# Side-chain changes in a minibinder against ribose-5-phosphate isomerase B

The target is the probable ribose-5-phosphate isomerase B of Mycoplasma pneumoniae.

Target sequence: MQMNHPIYIASDHTGLELKSLVIKHLEQQKLQVIDLGPTELDPLDDYPDYAFLLAQTMQANPNSLGILICGTGVGVCMAANKAKGILAALVVDSKTAALARQHDDANVLCLSSRFVVPEENIKIVDEFLQAQFEGGRHSKRVGKIIAYEREK

Starting binder sequence: HPTEEELRERFEKLGALMQIYLQLATKISAKNLEQAFRRLIAGLELEPYAEEQMKALRKAIEEAREKARQ

A model of the two together, with the target as the first chain:
Amino acid sequence: MQMNHPIYIASDHTGLELKSLVIKHLEQQKLQVIDLGPTELDPLDDYPDYAFLLAQTMQANPNSLGILICGTGVGVCMAANKAKGILAALVVDSKTAALARQHDDANVLCLSSRFVVPEENIKIVDEFLQAQFEGGRHSKRVGKIIAYEREK
Amino acid sequence: HPTEEELRERFEKLGALMQIYLQLATKISAKNLEQAFRRLIAGLELEPYAEEQMKALRKAIEEAREKARQ
Repeated sequence: MQMNHPIYIASDHTGLELKSLVIKHLEQQKLQVIDLGPTELDPLDDYPDYAFLLAQTMQANPNSLGILICGTGVGVCMAANKAKGILAALVVDSKTAALARQHDDANVLCLSSRFVVPEENIKIVDEFLQAQFEGGRHSKRVGKIIAYEREK
Repeated sequence: HPTEEELRERFEKLGALMQIYLQLATKISAKNLEQAFRRLIAGLELEPYAEEQMKALRKAIEEAREKARQ
């Protein structure tokens, strides 16, 4: 599995319960997961702040992976993708979870707390984390995204 | 038994993370930031230094929040 590379996880208020379940699941697999918060309900929190916290923490720790949770998963995905070096993928179906890693080199998995049941979200996490980037023809396509990011 | 170089690298990373956390000191509650930072200290295997580092973080958060109120 991930060899000494931490998995960072964060959410907004809608994702607190799912985040706890994911953490428990990953710890049972003996994976290092670091919860970047929130730990306590803050009804005024905004998902971008935690997405930016997670993304910047990952920038300081190359080769880390991230998990972000909000109601739909869309908001945290959009916010995380604004950070350099982050390739965030919203995955709502376990059937495509591995492909985000395999084909697109996603390093942040974004989950919906409100529209995907917890059992399916856990399967998505497992498939995402067990997969590896395949390289090859996919490297050129991902490289276009990286190059566009660097131009800005 | 970390080497001196390994320990230096861990503290450099923690320092960078502290600056990241302080940029969000007015956006995220101090309690949530402190809890997350303590977990980062543990993840870097710097637990013997946690109290000192948490004291520094709390002071820096208070200073950042006071400055923002001006």

All structures and outcomes here are computed predictions, untested by experiment.

## Variant 1: R39N

Following R39N, the complex shows greatly impaired predicted binding. In the starting design, R39 on binder helix 2 lies against target D35 and hydrogen-bonds to its backbone. With asparagine there, the binder cannot be placed reliably, which suggests that this sequence depends on a long or positive side chain at 39. The start remains the running best.

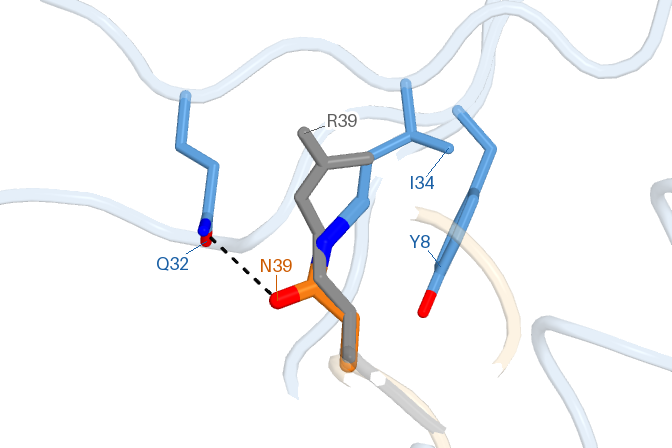
R39N is shown near target Y8, Q32 and I34, with the old binder laid onto the new pose, the old side chain gray, the new one orange and target residues blue. Here and below, any dashes link polar atoms that lie close in one sampled model; the description keeps to bonds found in a majority of the models.

## Variant 2: R39K + G43Y

Our calculations indicate that R39K + G43Y is roughly neutral toward complex formation. Lysine keeps the positive charge and forms a salt bridge with target D35. Further along helix 2, G43Y trades a backbone hydrogen bond to target Q32 for bonds to the backbone of target N4 and H5, plus packing against N4, P6 and I34. The new contacts bring no net benefit, and neither change is kept.

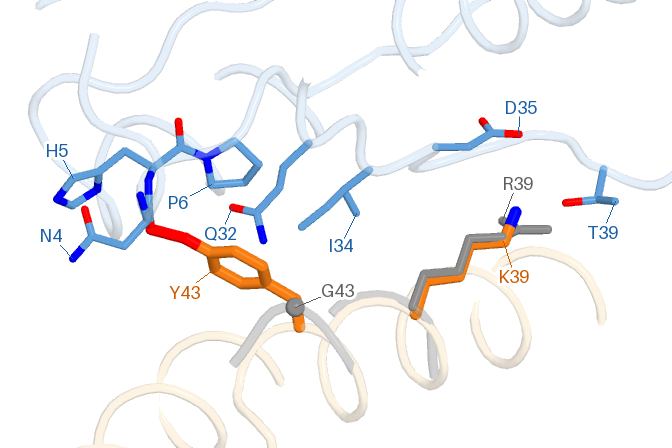
R39K + G43Y is shown with target N4, H5, P6, Q32, I34 and D35.

## Variant 3: L40M

From what the model says, L40M likely diminishes binding. Binder L40, on helix 2, nestles against target Y8 and L36, whereas the methionine variant has no dependable binding geometry. Both side chains are hydrophobic, so this patch may prefer leucine's branched shape to a flexible, unbranched chain. Leucine stays.

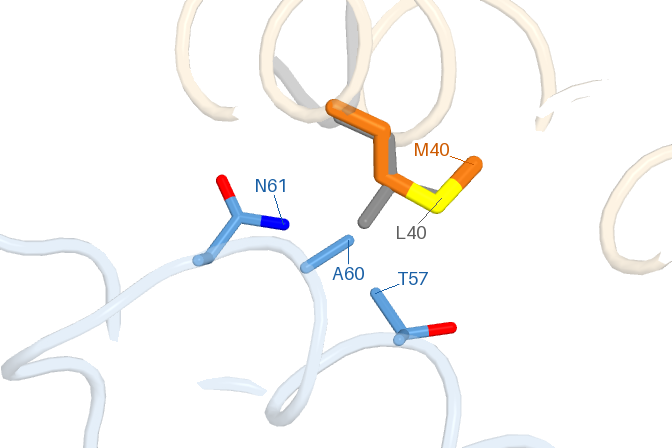
L40M is shown near target T57, A60 and N61, with the old binder superimposed on the new pose.

## Variant 4: Y21N + I28K

Benchmarked against the running best, Y21N + I28K ranks far lower for predicted binding. Y21 on binder helix 1 covers target L53, and I28 in the binder's loop rests against target D49 and Y50. Replacing them with a small amide and a charged chain leaves the binder's placement uncertain. Lost hydrophobic packing is a plausible cause, though the two effects cannot be separated here. Both changes are discarded.

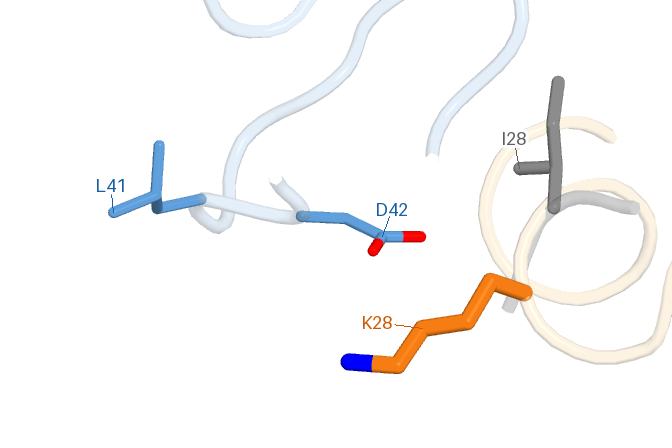
I28K is shown near target L41 and D42, with the old binder superimposed on the new pose.

## Variant 5: Q35N

Introduce Q35N and what you get is an improvement in predicted binding. This helix 2 residue hydrogen-bonds to target T39 both before and after, while binder K31 loses its salt bridge to target E40. The contacts therefore do not explain the gain, although a shorter amide may give up less freedom in making the bond. Q35N enters the running best.

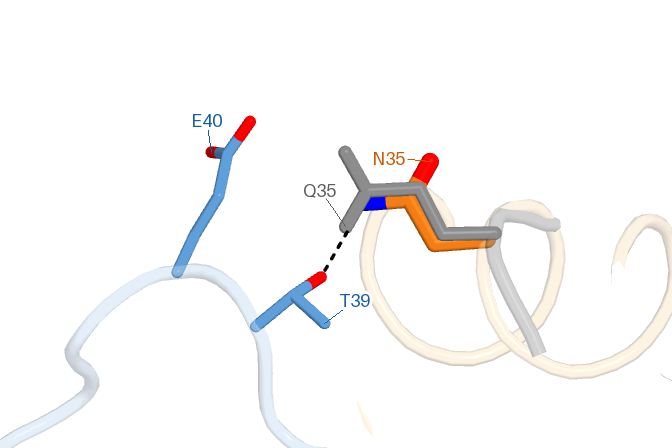
Q35N is shown with target T39 and E40.

## Variant 6: Q23N + L24M

Following Q23N + L24M, the complex shows greatly improved predicted binding. On binder helix 1, Q23 only grazes target Q56, and N23 has no lasting partner. Replacing L24 with methionine shifts its packing from target L53 to D49. Elsewhere, binder I28 gains contact with target L53, and binder N32 with target E40. Methionine's reach may help the neighboring loop settle, but neither change is tested alone. Both are carried forward.

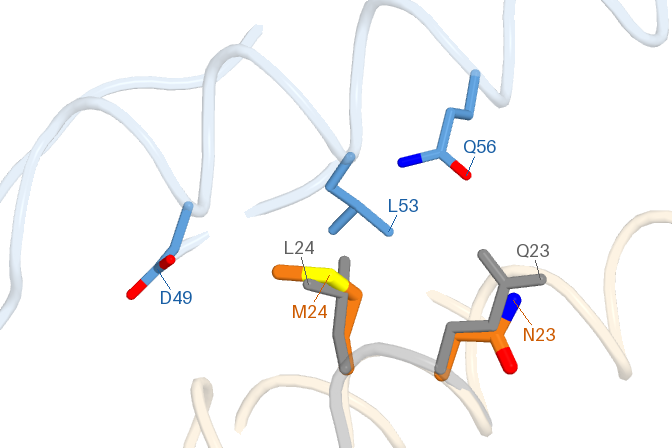
Q23N + L24M is shown with target D49, L53 and Q56.

## Variant 7: Y21L + N32D

Our calculations indicate that Y21L + N32D makes little difference to complex formation. Leucine preserves the tyrosine's contact with target L53. On binder helix 2, D32 still touches target P38 and bonds to the T39 backbone, but exchanges contacts with target E40 for hydrogen bonds to the T39 and Y50 side chains. Binder R39 also gains a salt bridge to target D35. Gains and losses may cancel, and the pair is not kept.

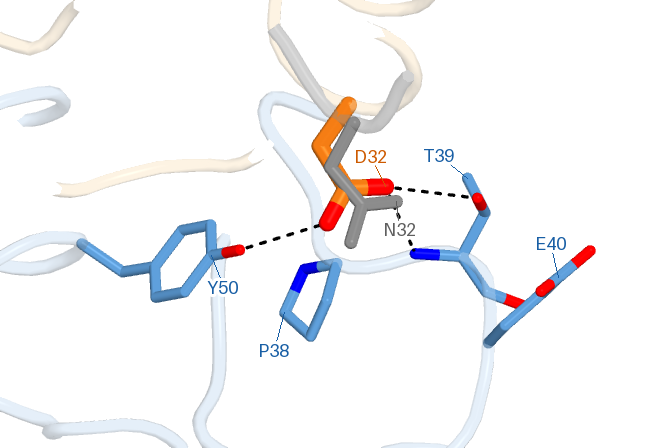
N32D is shown with target P38, T39, E40 and Y50.

## Variant 8: R39N

From what the model says, R39N now likely enhances binding slightly. In the running best, binder R39 merely leans on target D35. Asparagine makes a hydrogen bond to that residue's backbone, and binder Y21 gains one to target T57. The change is kept.

The same change is very damaging in variant 1. The binder has since acquired Q35N, Q23N and L24M, which may hold it in place well enough for a short amide to serve. The value of a change depends on the sequence around it.

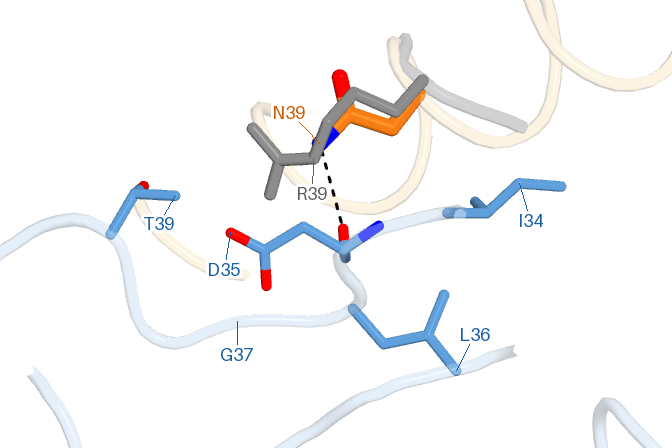
R39N is shown with target I34, D35, L36, G37 and T39.

## Variant 9: K27N + I28Y

Benchmarked against the running best, K27N + I28Y ranks far lower for predicted binding. In the binder's loop, N27 loses the lysine's contact with target D49. Y28 reaches target D45 and hydrogen-bonds to D49 and the D46 backbone, but gives up target L53. Further away, binder L40 leaves target Y8 and L36, and binder Y21 loses its bond to target T57.

The bulky ring may shift the whole binder, and removing a positive charge beside an acidic patch may add to the cost. Neither change is retained.

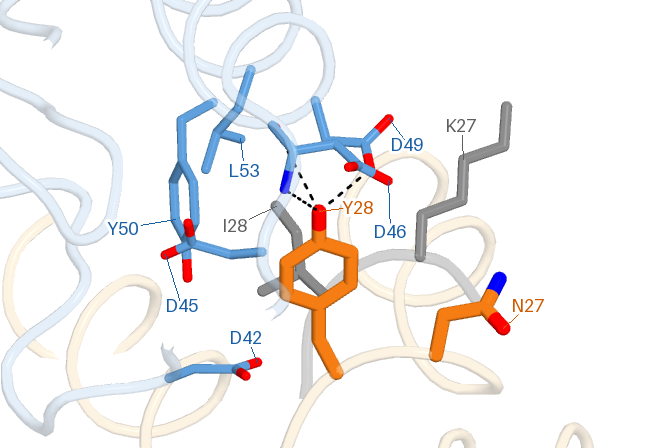
K27N + I28Y is shown with target D45, D46, D49, Y50 and L53.

## Variant 10: Y21N + L40F

Introduce Y21N + L40F and what you get is no clear shift in predicted binding. Binder N21 scarcely reaches target L53, while F40 keeps target L36 and exchanges Y8 for I34 and T57. Among other adjustments, binder M24 picks up target L53, so new packing may offset the missing tyrosine. Tolerance of Y21N casts suspicion on I28K in variant 4, though the surrounding sequences differ. The running best stands.

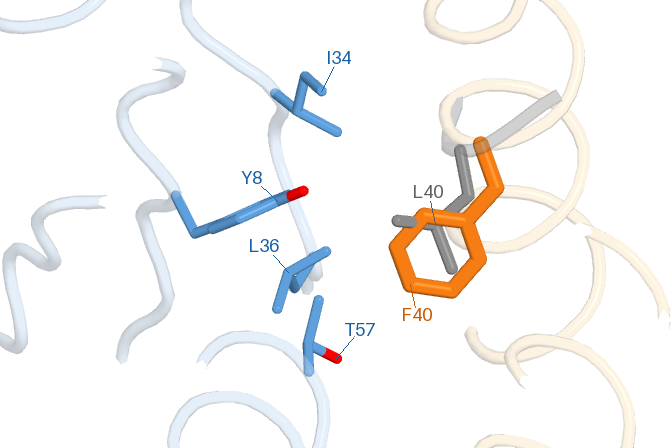
L40F is shown with target Y8, I34, L36 and T57.

## Variant 11: M24F

Following M24F, the complex shows improved predicted binding. Where methionine touches target D49, phenylalanine spreads across D49, F52, L53 and Q56 on one face of a target helix. Its broad, rigid ring probably covers this partly hydrophobic surface more completely. Because the change is made alone, the gain can be assigned to it, and F24 joins the running best.

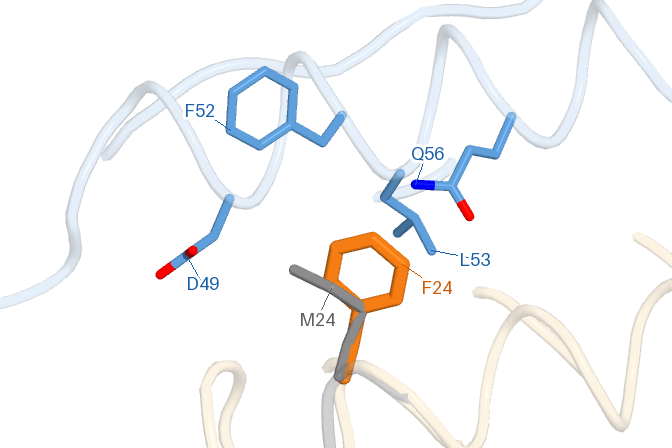
M24F is shown with target D49, F52, L53 and Q56.

## Variant 12: I20V + Y21L

Our calculations indicate that I20V + Y21L is about neutral toward complex formation. Both smaller helix 1 residues keep their packing partners, V20 with target Q56 and L21 with target L53. Hydrogen bonds from binder Y21 to target T57 and binder N35 to target T39 disappear, while binder N23 gains one to target Q56. The preserved packing may be what matters most here. The pair is not adopted.

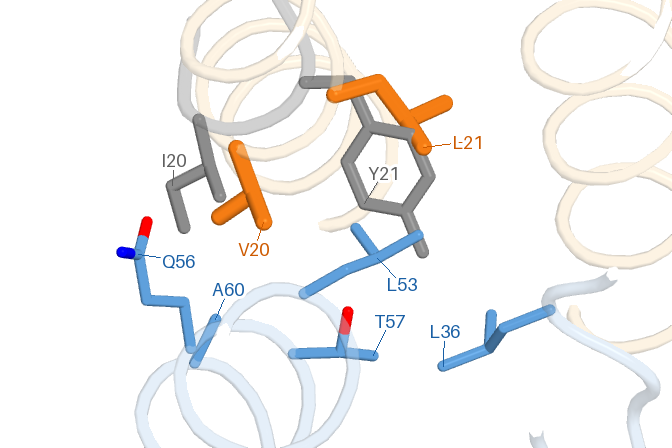
I20V + Y21L is shown with target L36, L53, Q56, T57 and A60.

## Variant 13: M18R

From what the model says, M18R likely has little effect on binding. Neither side chain at this helix 1 position engages the target consistently, which may explain the tolerance. Binder L17 and L40 lose some packing, while binder K13 gains a hydrogen bond to the backbone of target A60. Methionine stays.

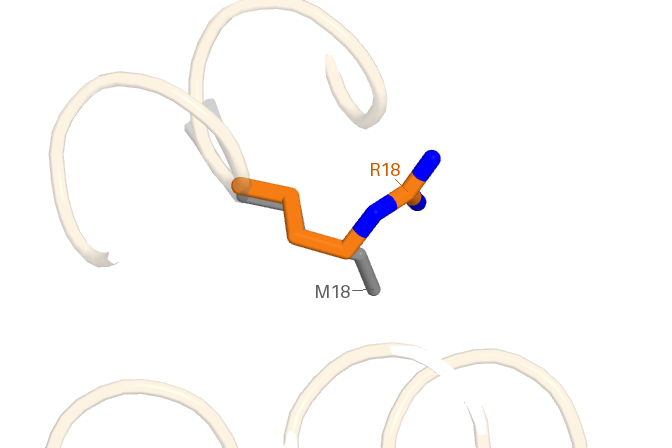
M18R is shown with no target residue close enough to draw.

## Variant 14: L17F

Benchmarked against the running best, L17F ranks about equally for predicted binding. On binder helix 1, leucine touches target T57, and phenylalanine extends the contact to A60 and N61. Binder K13 also engages target N61. This fairly polar helix end may offer a ring little hydrophobic surface to bury. The change is not kept.

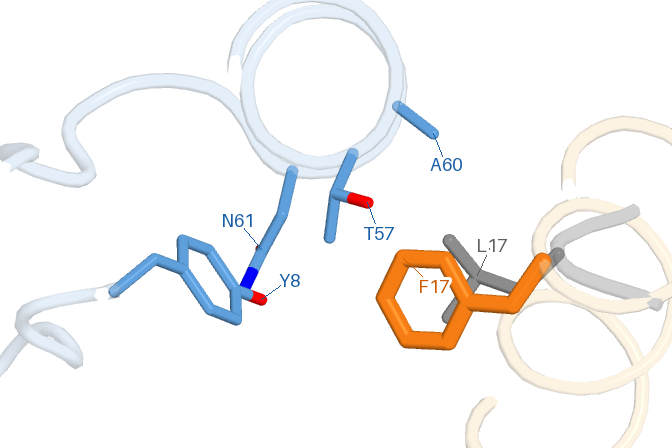
L17F is shown with target Y8, T57, A60 and N61.

## The design with Q23N + L24F + Q35N + R39N

The best design overall is variant 11. It ranks far above the start for predicted binding, and its interface is modelled with confidence.

Final binder sequence: HPTEEELRERFEKLGALMQIYLNFATKISAKNLENAFRNLIAGLELEPYAEEQMKALRKAIEEAREKARQ

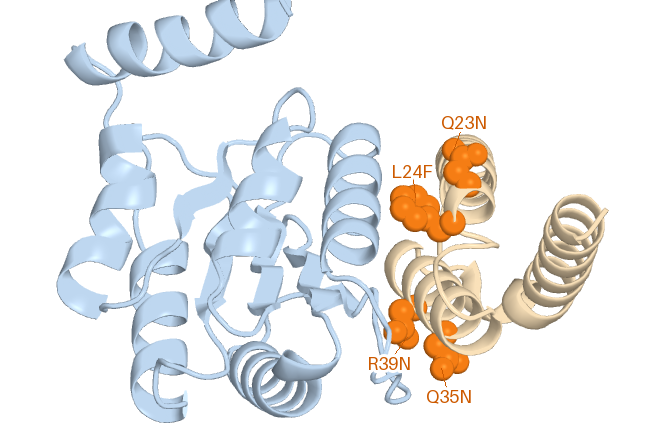
The whole final complex is shown with the target pale blue, the binder pale orange and the side chains that differ from the start as orange spheres.

## What this target wants from a binder

The predictions favor hydrophobic cover along the target helix that carries D49 to T57. Phenylalanine is the preferred residue tried at binder position 24, supported by L17, I20 and Y21, with K27 and I28 in the loop. Positions 17, 20 and 21 accept the alternatives tried in neutral variants, without benefit.

On binder helix 2, the predictions favor short amides: N32 against target P38 to E40, N35 bonded to target T39, and N39 bonded to the target D35 backbone. The advantage of N39 is slight and appears only with the earlier retained changes present. Binder A36 and L40 cover target L36, and phenylalanine at 40 is tolerated alongside Y21N.

The predictions argue against methionine at 40, R39N in the starting sequence, and both pairs that replace I28 with a charged or bulky residue. Extra contacts alone are a poor guide, since larger rings at 17 and 43 touch more of the target in variants with no better predicted binding.